Engineer: A tryptophan sits on one strand of this site, on a CinA domain-containing protein from Alphaproteobacteria. What is facing it?

Analyst: An 82-residue minibinder. All structures and binding outcomes here are computed, not measured.

Engineer: The target sequence is: MVDNQVMRVLDAFRRQSLRIVTAESCTGGLIAAALTEIGGSSDAVEGGFVTYSNALKQSALGVQAATLQIHGAVSEATVAEMAEGALRSAPDASVSIAVSGVAGPGGGSPDKPVGLVCFGWMRRGHAALSAARNFPGDRRAVRAATVGYALTLLEQIAADASD

The starting binder is: MRYRVGIAPAYLIGPDPYVLEPANEYEADSIRAAIRKAVRDLFRPIREDADEYVVRLDYMRDGVRIRGTARRTRDELEAFLR

The predicted pose of the binder on its target:
Amino acid sequence: MVDNQVMRVLDAFRRQSLRIVTAESCTGGLIAAALTEIGGSSDAVEGGFVTYSNALKQSALGVQAATLQIHGAVSEATVAEMAEGALRSAPDASVSIAVSGVAGPGGGSPDKPVGLVCFGWMRRGHAALSAARNFPGDRRAVRAATVGYALTLLEQIAADASD
Amino acid sequence: MRYRVGIAPAYLIGPDPYVLEPANEYEADSIRAAIRKAVRDLFRPIREDADEYVVRLDYMRDGVRIRGTARRTRDELEAFLR
């Protein structure tokens, strides 16, 4: 799926010699798929991880068992660790973006309703950052909005880096 | 932009950085500048002799609360002052 937002992200990252690694849970690889739809993305995209289970978050990305126990898989704490782990595991990447959320139709709770998605991101050498969003709609809509906001965050990272 | 920042020795915080509340507010043009101000406050009294610190921050951007966390050595924190 090609759009102007992905082109802006890739162009900005190429100009600044920044490289992206993804760490996806609820999106199942859709962020990496969007970033790699356009030819020439290999200049800016290192690769990605799809860590759908808690066990894989721990083994592949080094997410702490205590973090999953205390905060759960859908939490700012978990996505921050996913973002850190992705950079650790991809030394040629300079920026990571991680997502974990409740895409539905099931799996929600009062504290973590369907549509809650946590985002984590990190520039190498900088603090790991995170935010939480609540997206409306069904599973397909929540996953699509997650991809769109991940791309918006990548644009913000590139804009901040050029300043 | 207004940032809240907290810095504490890692041995007091443990593995979950979210036990540290970012208590001090700083006006700064960037996260790095906000952390620099917090580091300057941390070392002014010269009260801590720790090897590692937990850094917590948060701020608002476009109506979204952004939170941050890092673990830094003393040398890495001191580098903010240069």

How do they meet?

Analyst: The binder's fourth strand pairs with the target's backbone at A128 and S130, laying I66 against the tryptophan, target W121. Binder R61 and R67 form salt bridges, and a loop reaches target H71 and A77. Each step makes replacements in the template, the best binder so far.

Engineer: Do D16Y and G68F weaken or strengthen binding?

Analyst: They weaken it greatly in the prediction. Loop residue 16 loses its hydrogen bond to target H71. On the fourth strand, F68 reaches target A127 and L129, but neighboring T69 loses its backbone bond to target A128, suggesting that the ring crowds the pairing.

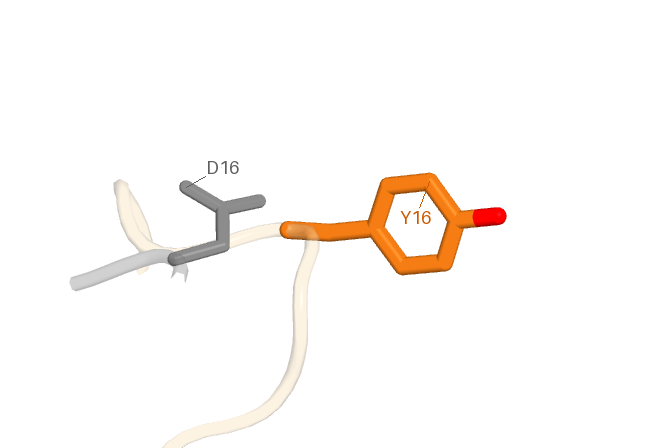
Binder D16Y with the old binder laid onto the new pose, old side chain gray and new orange; target residues, blue in these close-ups, are too distant to appear. Dashes in these pictures mark polar contacts in a single prediction; the description keeps to bonds found in a majority of the models.

Engineer: Claim: the L57W, V64E variant and the template bind about equally. True?

Analyst: False; predicted binding is far worse, with no reliable placement. L57, on the third strand, only grazed target A127 and L129, while V64 rested against target R133. Either the added bulk or the new charge could be responsible.

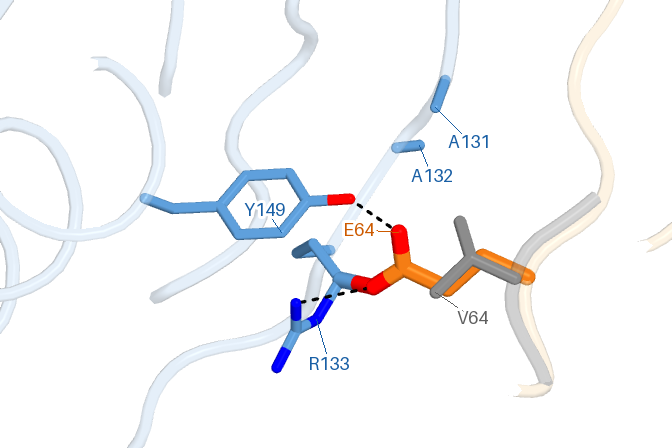
Binder V64E with target A131, R133 and Y149.

Engineer: Should D16G with A70G bind worse than the template?

Analyst: Yes, it is predicted to. Position 16 loses target H71, and position 70 loses target A127. Glycine also adds flexibility, which may loosen both spots.

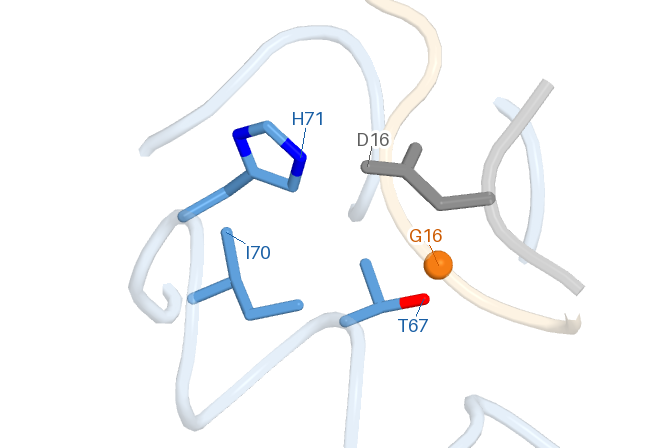
Binder D16G with target T67, I70 and H71.

Engineer: Before I order R67E with T69D, does it hurt binding?

Analyst: Yes, badly in the model, which finds no dependable pose. Both residues hydrogen-bonded to the target's backbone, and R67 also paired with target E76. Two acids facing a glutamate-bearing surface probably meet repulsion.

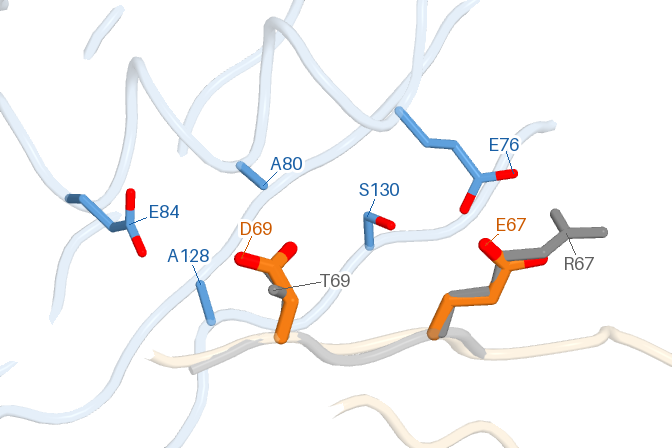
Binder R67E and T69D laid onto the earlier pose, with target E76, E84, A128 and S130.

Engineer: Do Y18P and I66T weaken or strengthen it?

Analyst: Neither; predicted binding is steady. Loop residue 18 gives up target A77, and the smaller T66 keeps target W121 but loses L129. Those contacts seem dispensable here, though the template stays.

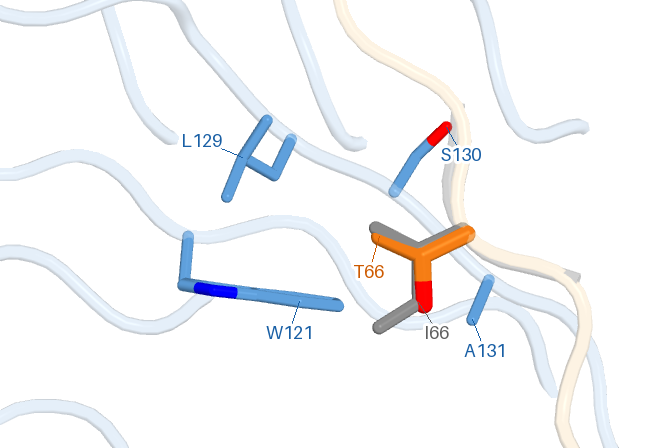
Binder I66T with target W121 and L129.

Engineer: I'd say R61K with R67K binds about like the template. True?

Analyst: True, as modelled. The lysines keep the salt bridges to target D160 and E76, respectively, although position 61, on the third strand, loses target Q156. Either basic residue appears to serve.

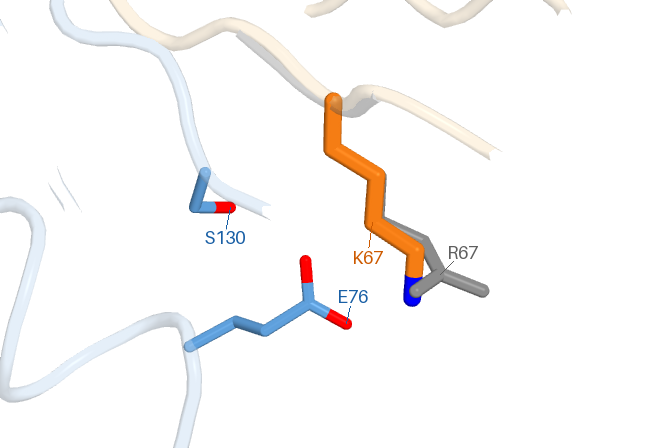
Binder R67K with target E76 and S130.

Engineer: Should we expect worse binding from P15H with I66L?

Analyst: Yes, far worse is expected. H15, in the loop, only brushes target Q64 and A66. L66 keeps target W121 and loses L129, but so did threonine, so that loss alone doesn't explain it.

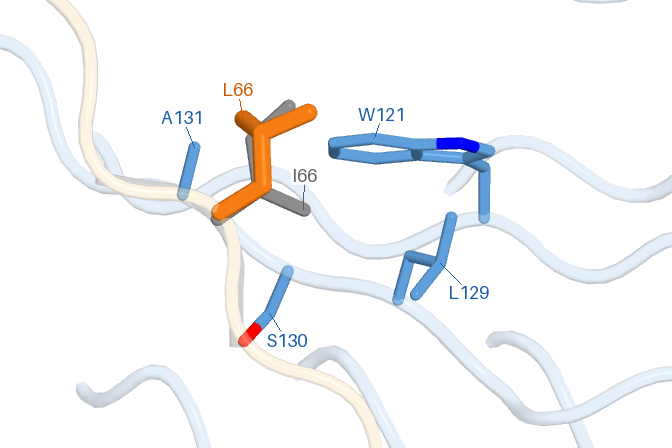
Binder I66L with target W121 and L129.

Engineer: Would R61K with I66L hurt?

Analyst: Yes, predicted binding suffers greatly. K61 still pairs with target D160, and L66 again misses target L129. Since R61K was tolerated earlier, suspicion falls on leucine. Isoleucine and threonine branch at the beta carbon, which suits a strand and may be what this position needs.

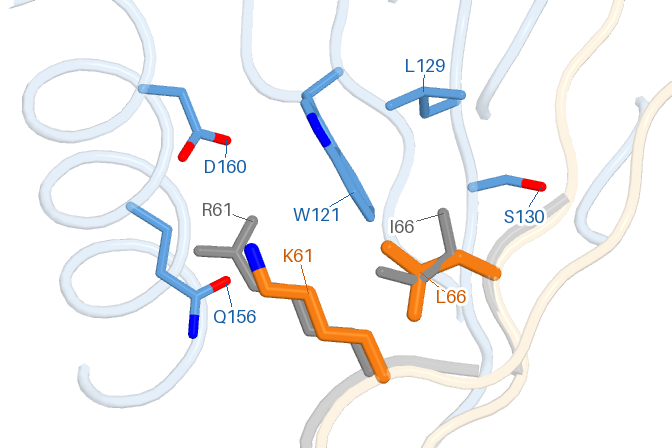
Binder I66L and R61K with target W121, L129, Q156 and D160.

Engineer: Do F43Y and T69V weaken or strengthen binding?

Analyst: They strengthen it in the prediction, and this becomes the template. Helix residue 43 has no lasting target contact either way, and V69 keeps the backbone bond to target A128. The contacts don't explain the gain or say which replacement earns it.

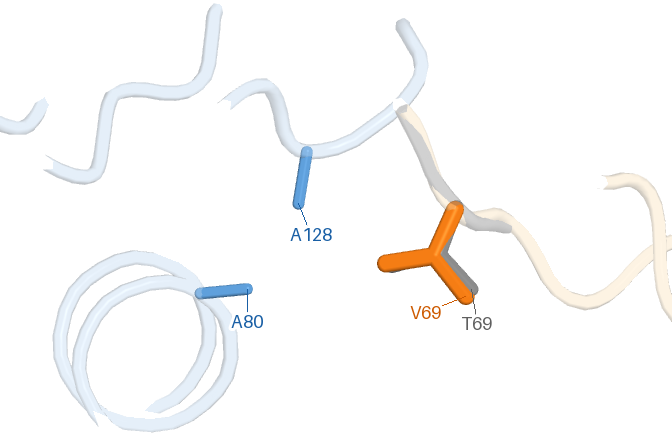
Binder T69V with target A80 and A128.

Engineer: True or false: Y18F with I31V binds about as well as that template?

Analyst: False; it is predicted to bind better, and both carry forward. Without its hydroxyl, ring 18 shifts from target H71 and A77 to E76 and A77. Helix residue 31 lets go of target L129. Binder P15 and R72 gain hydrogen bonds to target Q64 and H126, so the binder may be settling differently.

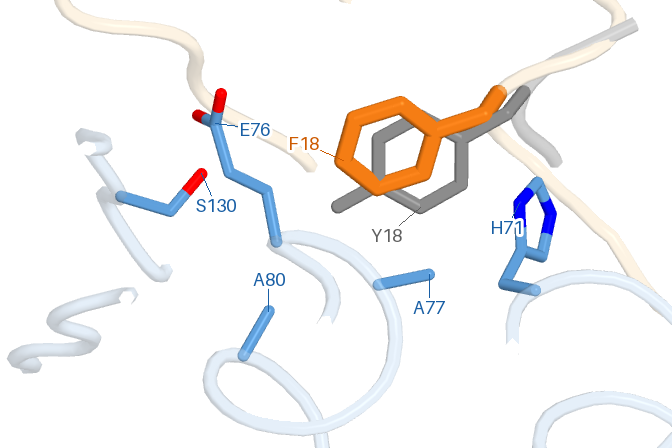
Binder Y18F with target H71, E76 and A77.

Engineer: Should D16Y with R67Y bind worse?

Analyst: Yes, far worse by prediction. Y16 trades target H71 for A77, A80 and E81. Y67 touches target E76 but cannot form a salt bridge, and both newly gained hydrogen bonds vanish. Aromatic contact apparently doesn't repay these polar losses.

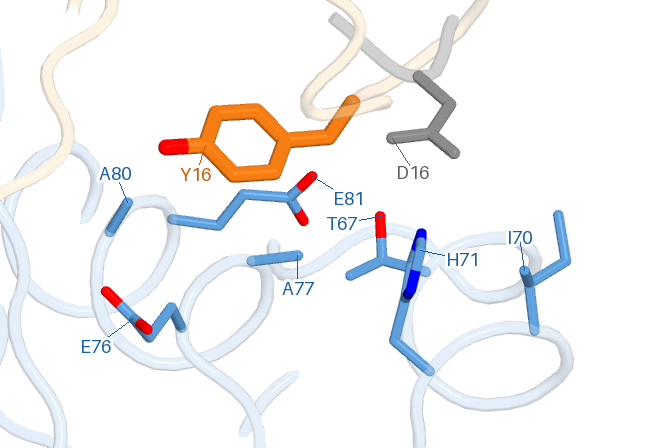
Binder D16Y with target H71, A77, A80 and E81.

Engineer: Before F18Y with L57I goes on the order sheet, does it hurt?

Analyst: Yes, computed binding drops. Y18 loses target E76, while position 57 still just skims target A127. Binder V64 leaves target R133, and the same two hydrogen bonds go. That fits a preference for phenylalanine at 18, without isolating it.

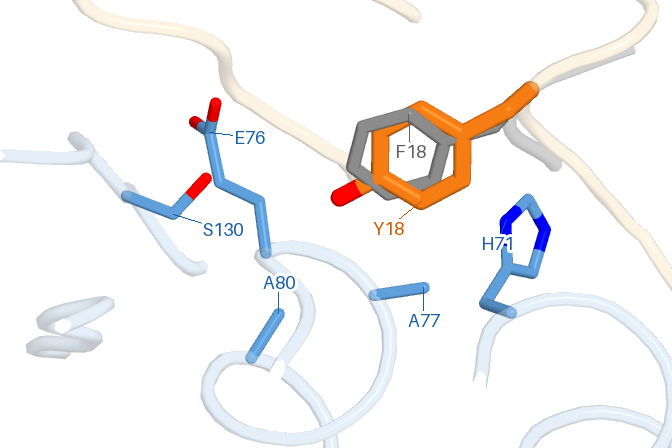
Binder F18Y with target E76 and A77.

Engineer: Do D16F and V64M weaken or strengthen it?

Analyst: They weaken predicted binding. M64 adds target A131 and Y149 to R133, and F16 lies against target A66, T67 and I70. Despite the wider contact, the bonds to target H71 and H126 are gone, which may matter more.

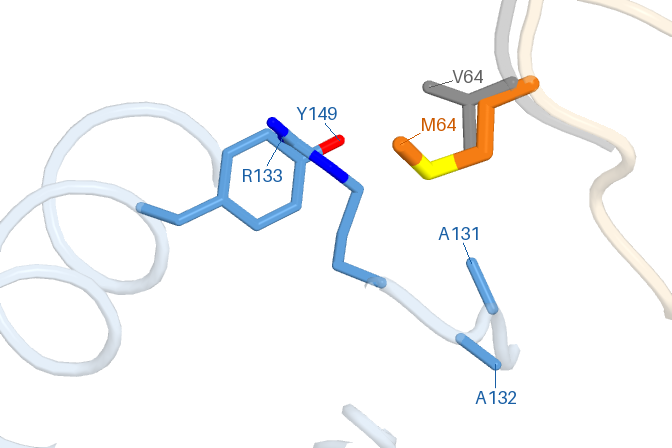
Binder V64M with target A131, R133 and Y149.

Engineer: Claim: L57F with R67I binds about like the template.

Analyst: True in the model, and the template stays. I67 keeps the backbone bond to target S130 but loses the salt bridge, and binder R72 loses its hydrogen bonds. F57 now covers target A127 and L129, and F18 reaches target A80, perhaps compensating.

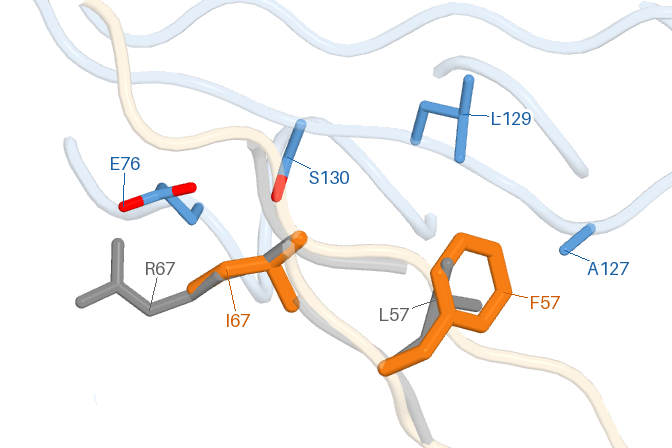
Binder R67I and L57F with target E76, A127, L129 and S130.

Engineer: Should R61D with V69I bind worse?

Analyst: Yes, predicted binding is far worse. D61 replaces the partner of target D160 with a like charge, the likelier culprit. I69 keeps its backbone bond, though the bonds to target Q64 and H126 disappear.

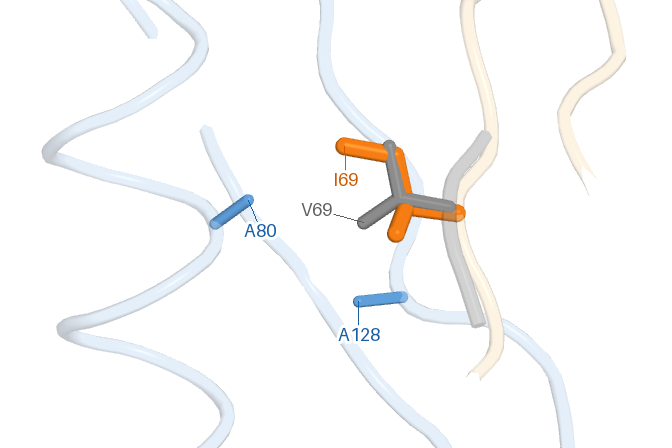
Binder V69I with target A80 and A128.

Engineer: Does D16Y with V64T hurt?

Analyst: Yes, modelled binding suffers. Y16 swaps target H71 for A66 and I70, and the more polar T64 only grazes target R133 and its neighbors. Either loss could contribute.

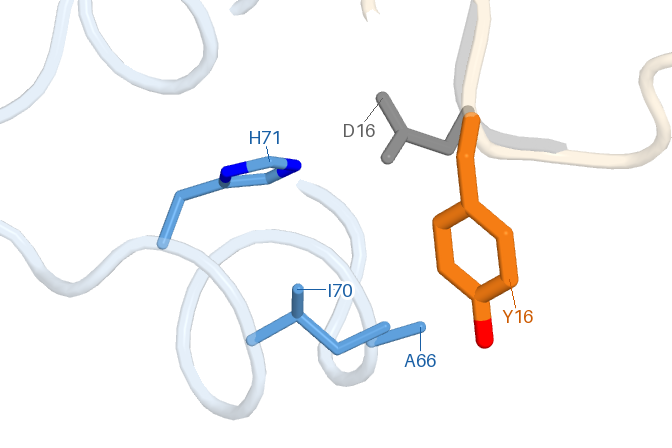
Binder D16Y with target A66, I70 and H71.

Engineer: Do R61A and V69R weaken or strengthen binding?

Analyst: They weaken it, as predicted here. R69 gains salt bridges to target E81 and E84, but A61 cannot reach target D160, and hydrogen bonds to target Q64, H71 and H126 go. The new ion pairs apparently don't cover those losses.

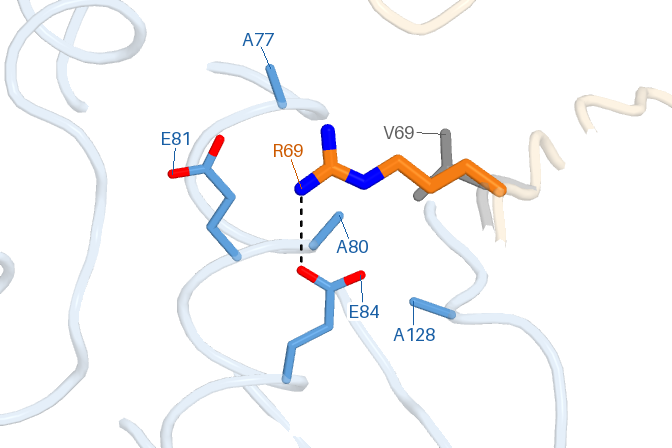
Binder V69R with target E81, E84 and A128.

Engineer: Which design comes out best?

Analyst: The one carrying Y18F, I31V, F43Y and T69V, predicted to bind far better than the start, with a confidently modelled interface: MRYRVGIAPAYLIGPDPFVLEPANEYEADSVRAAIRKAVRDLYRPIREDADEYVVRLDYMRDGVRIRGVARRTRDELEAFLR

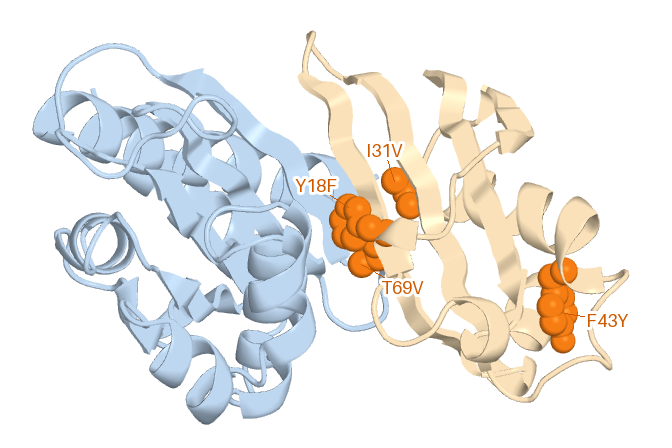
The final complex, target pale blue and binder pale orange, with side chains that differ from the start as orange spheres.

Engineer: So what does this target want?

Analyst: The predictions favor a binder strand paired through positions 67 and 69 with target S130 and A128. Along it, they favor valine at 64 against target R133, a beta-branched residue at 66 against target W121, valine at 69 and alanine at 70. Position 61 suits a positive charge facing target D160. So does 67, facing target E76, although isoleucine passes there alongside F57. In the loop, they favor phenylalanine at 18 and aspartate at 16, since every variant that gives up that aspartate fares worse.

They disfavor leucine at 66, acids at 61, 67 and 69, and probably bulk at 68. Replacements came in pairs throughout, so each single-position preference remains an inference.